Side-chain requirements for a minibinder against an oyster perlucin-like protein

The site on this perlucin-like protein from Ostreidae posed a problem of mixed chemistry. A loop rich in proline and leucine lay beside strands bearing aromatic rings, with acidic and basic groups among them. A binder had to cover the nonpolar surface without depriving the polar groups of partners. All structures and binding effects described here were inferred by computation, not observed.

Target sequence: MFFRMRITSYTVFFCITYVLIFKTGFTESRCFYPWITFQKHCYMFGFNKKTWFDSKVECNKYNSYLARVETPAEDNWIIQQILALSKNTARYLWIGGNTLRKVGDWRWESTNEKVGYTFFYPLEPNSPTTERCLCYFSNRKKMLYWGDYICNGKIGFICERDN

Starting binder, 89 residues: MIKEIFMEIFDAMSEEEKEAIRNMPPGKREIFNYALAKIVAELDLNTSDAEKVAKAAREFFKKHLPNEDISEYVELLVEVWLHFVKKKQ

Here is the predicted structure of the unmutated complex.
Amino acid sequence: MFFRMRITSYTVFFCITYVLIFKTGFTESRCFYPWITFQKHCYMFGFNKKTWFDSKVECNKYNSYLARVETPAEDNWIIQQILALSKNTARYLWIGGNTLRKVGDWRWESTNEKVGYTFFYPLEPNSPTTERCLCYFSNRKKMLYWGDYICNGKIGFICERDN
Amino acid sequence: MIKEIFMEIFDAMSEEEKEAIRNMPPGKREIFNYALAKIVAELDLNTSDAEKVAKAAREFFKKHLPNEDISEYVELLVEVWLHFVKKKQ
């Protein structure tokens, strides 16, 4: 009887330890509400309307930056979040792309790297001297695309930071 | 407002015109879209005068694409515009 209790105690201990290790592994994400995890980054979707400049300042308060969108997988995931969080009502959200240093030269504000991957609406960009900031917008079928927009326009925004 | 007009223009395009835009090299597509935006801003949105549109497009493309054959860009822009004007009526 005594040996059985000792073997049972070690078995229960290993099971509890195993569960705790898996639980801590499952909660290893560092993105707390309202931040959402995708791959190695945290994202926050702001629907309060701000200029591109005020949106950049807002992101900086959270040790973050206006989002870079560098891959189709990231783009598709962001689009799904915009649609879900806005209940299909969001029309415009700022991201970090801009030509503010040089007309026609799209760069990410956070890194000053050239924008490589793009998802412009087919008739976008179209206003290179007046619309110098990059946004998501929805078309008439409520599909989201990139477009150029007037940087002083007040729309939603997307912040990104490292995990 | 401007994005709404451009969505109307795109929706009025034929599938061949849409495909031509999608297949355009990104740098050329941006210049084409800018030409269309300038014409939207400067011409009567109801004009069906193809030669007036073509003249404006040629002047724009000669300025922004010097030393290139612009004839196909001019033709495409005029077709896109006339489809948009017809659909509005």
């Amino acid at each position: 009887m005594f040996f059985r209790m000792r073997i049972t105690s070690y078995t229960v201990f290993f099971c509890i330890t195993y569960v705790l290790i898996f639980k801590t592994g499952f909660t290893e994400s560092r993105c707390f509400y309202p931040w959402i995890t995708f791959q190695k980054h945290c994202y926050m979707f702001g629907f309060n309307k701000k200029t591109w400049f005020d949106s950049k300042v807002e992101c900086n308060k959270y040790n973050s930056y206006l989002a870079r969108v560098e891959t189709p997988a990231e783009d598709n995931w962001i689009i799904q979040q915009i649609l879900a969080l806005s209940k299909n009502t969001a029309r415009y959200l700022w991201i970090g792309g801009n030509t503010l240093r040089k007309v026609g030269d799209w760069r990410w504000e956070s890194t000053n790297e050239k924008v490589g991957y793009t998802f412009f609406y087919p008739l976008e960009p179209n206003s290179p001297t007046t619309e110098r900031c990059l946004c998501y917008f929805s078309n008439r079928k409520k599909m989201l695309y990139w477009g150029d927009y007037i940087c002083n326009g007040k729309i939603g925004f997307i912040c990104e930071r490292d995990n | 407002m401007i994005k709404e007009i451009f969505m109307e223009i795109f929706d009025a395009m034929s599938e061949e015109e849409k495909e031509a835009i999608r297949n355009m090299p990104p740098g050329k597509r941006e210049i084409f879209n800018y030409a269309l935006a300038k014409i939207v801003a400067e011409l009567d949105l109801n004009t069906s005068d193809a030669e007036k549109v073509a003249k404006a497009a040629r002047e724009f493309f000669k300025k922004h694409l010097p030393n290139e054959d612009i004839s196909e860009y001019v033709e495409l822009l005029v077709e896109v515009w006339l489809h948009f004007v017809k659909k509005k009526q």

In the starting model, the binder's helix 1 met both strands and loops, while helix 3 followed the target loop from Pro122 to Pro128. Binder residues Phe6, Ile9, Phe10 and Leu36 gathered around target Leu123. Each trial modified the best design so far, called the incumbent, and was compared with it.

1. F10L/E30Y was predicted to diminish binding greatly, and the starting design was retained. The binder's Phe10, in helix 1, had rested on target Tyr121, Pro122 and Leu123, and its Glu30, in helix 3, on target Pro125. The variant had no reliable pose. Leucine may have covered the nonpolar patch less well than a ring, but the two substitutions could not be separated.

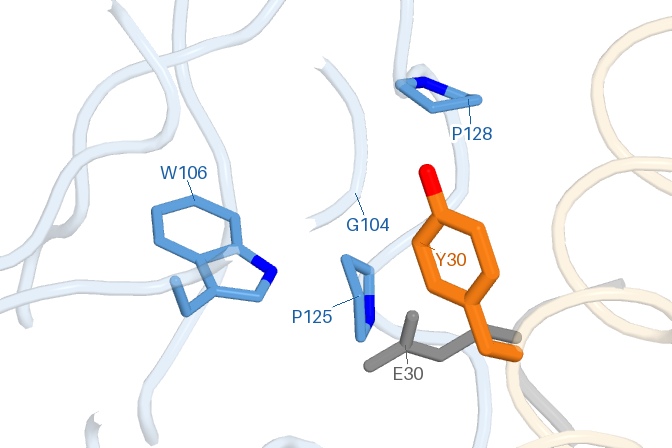
E30Y, overlaid on the earlier pose near target Trp106, Pro125 and Pro128, with the old side chain gray, the new one orange and target residues blue. Each close-up shows one of several predicted models, with close polar atoms joined by dashes; a bond that most other predictions lack is treated as absent in the text.

2. With F6L/M7Q/E30R/A37V, predicted affinity fell sharply and the variant was set aside. Binder Phe6 had touched target Leu123 and Asn126, and binder Met7 had lain against target Tyr121, Asn139 and Arg140. In helix 3, Glu30 and Ala37 had met target Pro125 and Asn126, respectively. No new contacts could be assigned with confidence, although placing polar glutamine against an aromatic ring was one plausible cost.

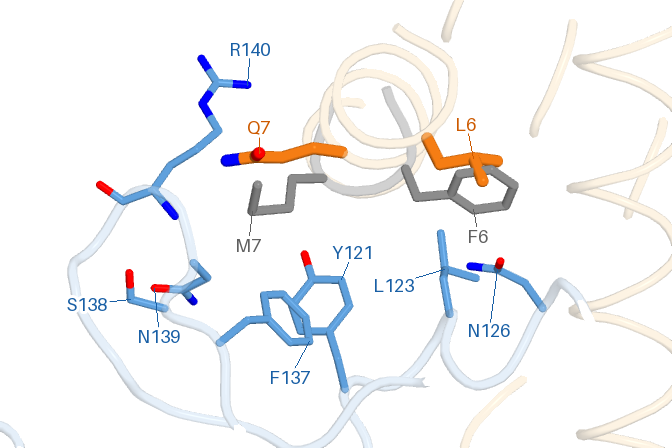
M7Q and F6L, overlaid on the earlier pose near target Tyr121, Leu123, Asn126 and Asn139.

3. Y34W/A37Q left predicted binding essentially unchanged and was not adopted. In the binder's helix 3, Tyr34 had touched only target Pro128, whereas the larger Trp34 also reached Asn126 and Thr129. Binder Gln37 met target Asn126 as alanine had, and binder Met1 gained contact with target Tyr149. The wider coverage brought no evident net benefit.

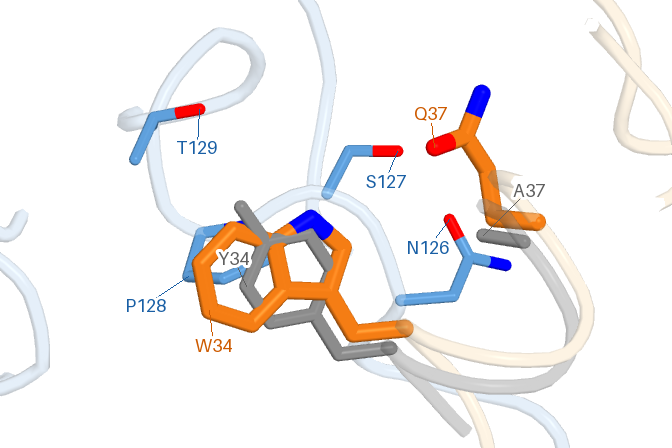
Y34W and A37Q beside target Asn126, Pro128 and Thr129.

4. E4D/F6L/M7F/Y34W came out ahead in the prediction and became the incumbent. In helix 1, Glu4 had lacked a steady partner, but Asp4 formed salt bridges with target Arg91 and Arg140, while binder Asp11 lost its bridge to Arg140. Phe7 kept methionine's contacts with target Tyr121 and Asn139, left Arg140, and added Phe137, Ser138 and Tyr145. Leu6 retained target Leu123 but not Asn126, and Trp34 again spanned target Asn126, Pro128 and Thr129. Binder Glu30 now reached target Pro128, though it also approached the like-charged Asp148. The aromatic packing and new charge pairing were plausible sources of the gain, but neither was isolated.

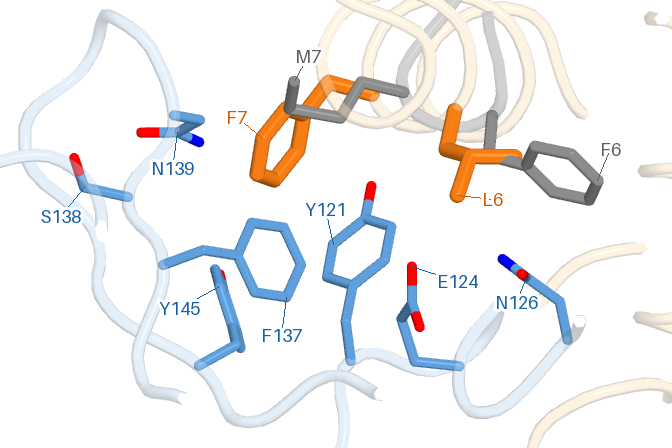
M7F and F6L among target Tyr121, Glu124, Phe137, Asn139 and Tyr145.

5. Predicted binding was far weaker for K3W/F7T/I21D/W34S, which was discarded. Binder Lys3 had lain against target Tyr92, Phe137 and Tyr149, formed salt bridges with Glu124 and Glu131, and hydrogen-bonded to the backbone of Asp148. Tryptophan could not supply that charge. Threonine and serine removed the binder's rings at positions 7 and 34, and aspartate put a charge where Ile21, in helix 2, had covered target Pro122 and Leu123. Any of these might have explained the lack of a dependable pose.

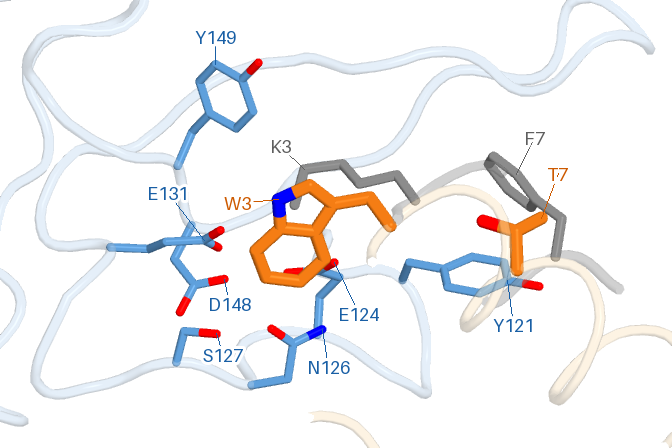
K3W and F7T, overlaid on the earlier pose near target Tyr121, Glu124, Glu131 and Tyr149.

6. F7K/E30Y came out far behind in the prediction, leaving the incumbent in place. Lysine introduced a charge where binder Phe7 had nestled among target Tyr121, Phe137 and Tyr145, probably a poor exchange. Tyrosine replaced the binder glutamate beside target Pro125 and Pro128, but without a credible pose its own effect remained unknown.

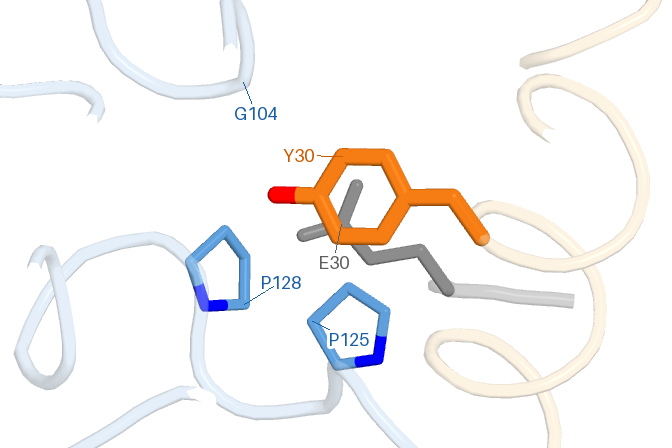
E30Y near target Gly104, Pro125 and Pro128.

7. L43T was predicted to boost binding and was carried forward. Position 43 lay in a binder loop, and neither leucine nor the smaller, more polar threonine made steady contact with the target. The contacts therefore did not explain the gain.

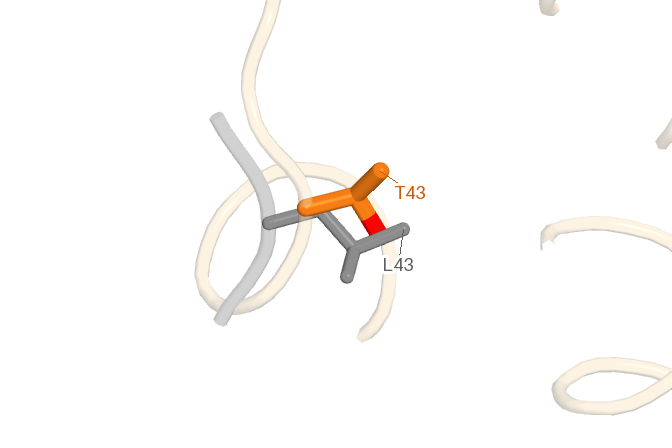
L43T, with no target residue close enough to be drawn.

8. The L6V/D11Y variant was expected to be a much weaker binder and was dropped. Binder Leu6 had been in contact with target Leu123 and Glu124, whereas binder Asp11 no longer had a steady partner. No convincing complex emerged. The shorter, β-branched valine may have fitted helix 1 poorly, or the bulky tyrosine may have crowded the interface.

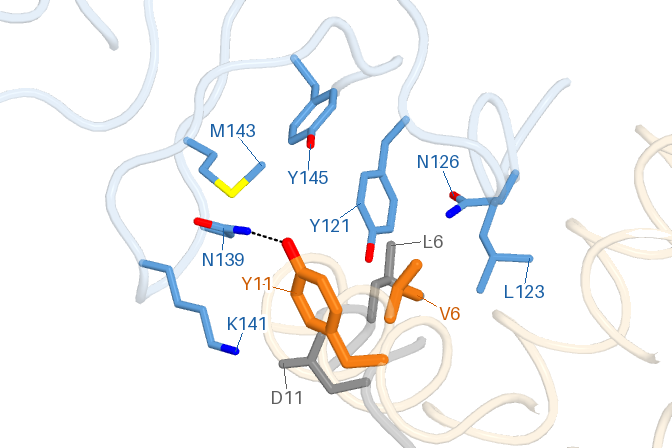
L6V and D11Y near target Tyr121, Leu123, Asn139 and Tyr145.

9. Predicted affinity fell steeply with F7A/A37M, and neither substitution was kept. Alanine removed the binder ring that had contacted target Tyr121, Phe137, Ser138, Asn139 and Tyr145, while methionine added bulk where binder Ala37 had met target Asn126. The pose became uncertain. Since glutamine had been accommodated at position 37 in trial 3, the missing ring seemed the likelier cause.

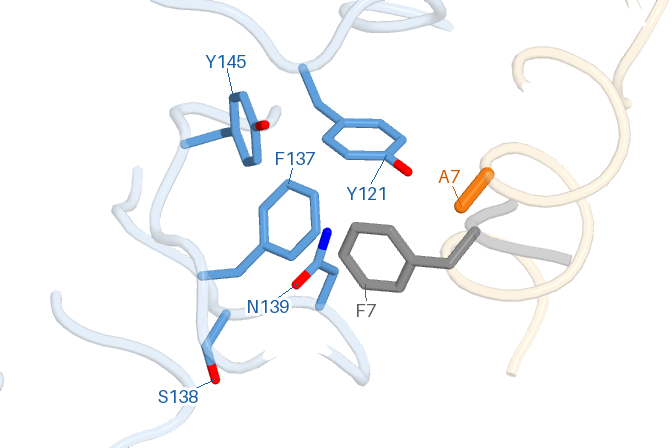
F7A facing target Tyr121, Phe137, Ser138, Asn139 and Tyr145.

10. L6F/F7W/I9Q/E30N was predicted to diminish binding severely, so the incumbent stood. Two adjacent helix 1 side chains grew, at position 6 against target Leu123 and at position 7 against the target's aromatic cluster. Binder Ile9, another partner of Leu123, became polar, and binder Glu30 lost its charge near target Asp148. No trustworthy pose was found. Tryptophan may have been too large, but the lost nonpolar contact at position 9 was an equally reasonable explanation.

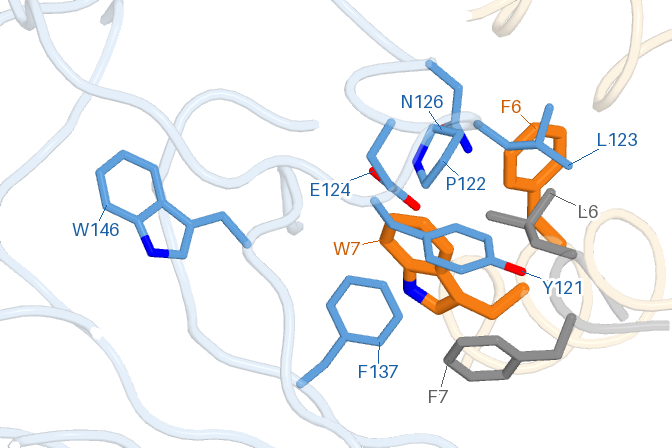
F7W and L6F, overlaid on the earlier pose near target Tyr121, Leu123 and Phe137.

11. For E30L/N33L, predicted binding was much weaker, and the pair was rejected. Binder Asn33, in helix 3, had hydrogen-bonded to the target backbone at Pro122, Leu123 and Pro125. A leucine side chain could make none of these bonds. Their loss may have outweighed any benefit of replacing binder Glu30 with a nonpolar residue beside target Pro125 and Pro128, although no reliable pose was available to confirm this.

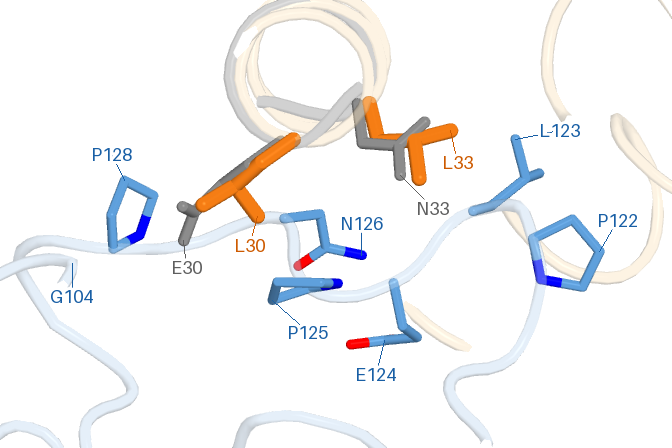
N33L and E30L, overlaid on the earlier pose along target Pro122, Leu123, Pro125 and Pro128.

12. Predicted affinity rose with E30Y/N46S, which became the new incumbent. Binder Tyr30 kept glutamate's contacts with target Pro125 and Pro128, added Gly104 and hydrogen-bonded to Trp106. It also removed the negative charge near target Asp148. Position 46, in a binder loop, had no steady target contact before or after, so tyrosine was the likelier contributor, though it was not tested alone. In hindsight, the losses in trials 1 and 6 probably arose from replacing binder Phe10 and Phe7.

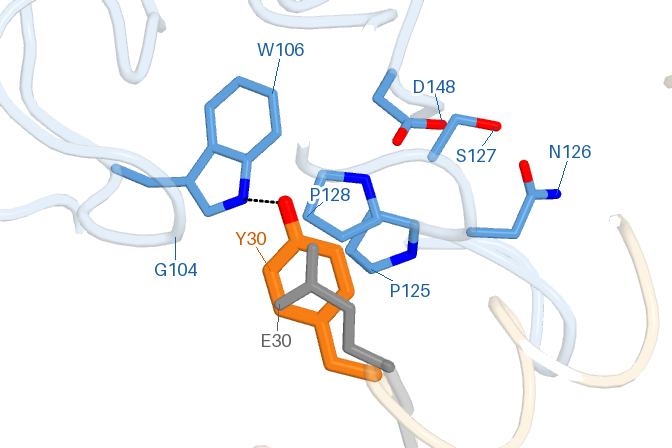
E30Y among target Gly104, Trp106, Pro125, Pro128 and Asp148.

13. V40I came out about level in the prediction and was not retained. Neither side chain at this helix 3 position steadily touched the target. Elsewhere, binder Lys3 gained a salt bridge with target Asp148 but lost contact with Tyr149, binder Leu6 reached target Tyr121, and binder Leu36 left target Leu123. These shifts had no apparent net effect.

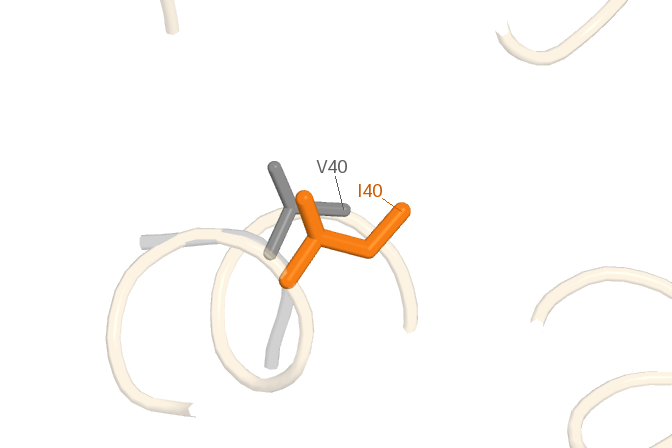
V40I, with no target residue near enough to appear.

14. K3Y/D4E/L6F/L36I fell far behind in the prediction and was abandoned. Tyrosine removed the charge with which binder Lys3 had engaged target Glu124 and Glu131. Glutamate lengthened the binder's link to target Arg91, and the substitutions at positions 6 and 36 reshaped two partners of target Leu123. The variant could not be placed confidently. Because Glu4 and Phe6 had both been present in the starting complex, suspicion fell mainly on the lost lysine, without excluding Ile36.

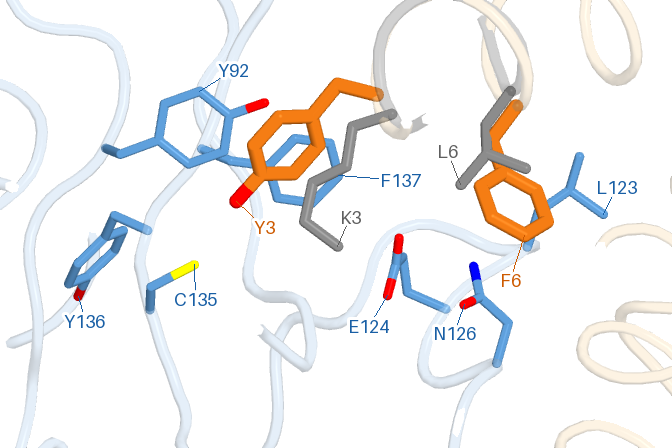
K3Y and L6F, overlaid on the earlier pose near target Tyr92, Leu123, Glu124 and Phe137.

15. R29K/W34L was expected to be a far weaker binder, and the incumbent was kept. In helix 3, Arg29 had only grazed target Phe120, Pro122 and Glu124, and lysine preserved its charge. Trp34 had covered target Asn126, Pro128 and Thr129, a surface that leucine would probably span less well. No dependable pose resulted. Loss of the ring was the more obvious explanation, though a role for the arginine remained possible.

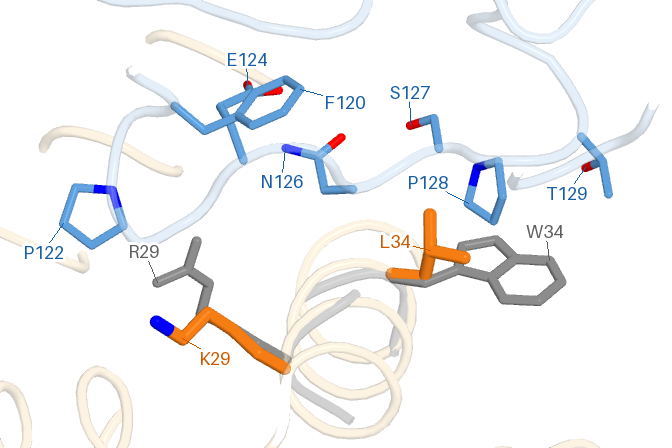
R29K and W34L, overlaid on the earlier pose near target Phe120, Pro122, Asn126, Pro128 and Thr129.

The best design was that of trial 12, which carried E4D/F6L/M7F/E30Y/Y34W/L43T/N46S. Its interface was modelled with confidence, and its predicted binding was far stronger than that of the starting design.

Final binder: MIKDILFEIFDAMSEEEKEAIRNMPPGKRYIFNWALAKIVAETDLSTSDAEKVAKAAREFFKKHLPNEDISEYVELLVEVWLHFVKKKQ

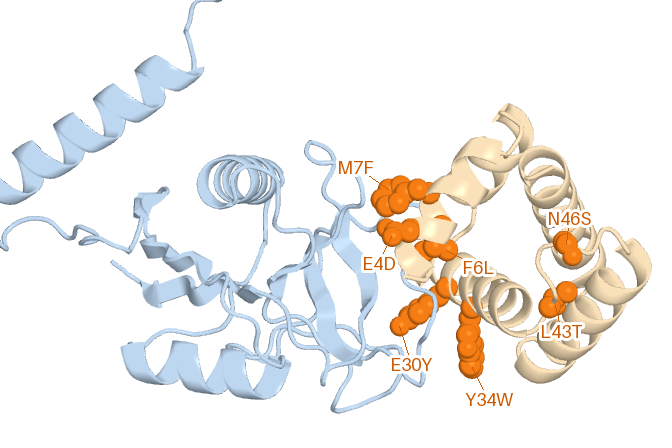
The whole final complex, with the target pale blue, the binder pale orange and side chains that differ from the start as orange spheres.

Taken together, the predictions favored a binder that combined aromatic packing with a few well-placed polar groups. In helix 1, they favored lysine at position 3 for target Glu124 and Glu131, aspartate at 4 for target Arg91, and phenylalanine at 7 for target Tyr121, Phe137 and Tyr145. Target Leu123 was best served by a nonpolar surround of binder Leu6, Ile9, Phe10, Met13, Ile21 and Leu36. In helix 3, the preferred residues were tyrosine at 30 for the target's prolines and Trp106, asparagine at 33 for the loop backbone, and tryptophan or tyrosine at 34 over target Pro128.

The predictions disfavored designs that removed the charge at binder position 3, put small or polar residues at 7, gave up the rings at 10 or 34, or lost the amide at 33. An acid at position 30, near target Asp148, also appeared worth avoiding. Because these preferences came from combined substitutions, each remained an inference about an individual residue.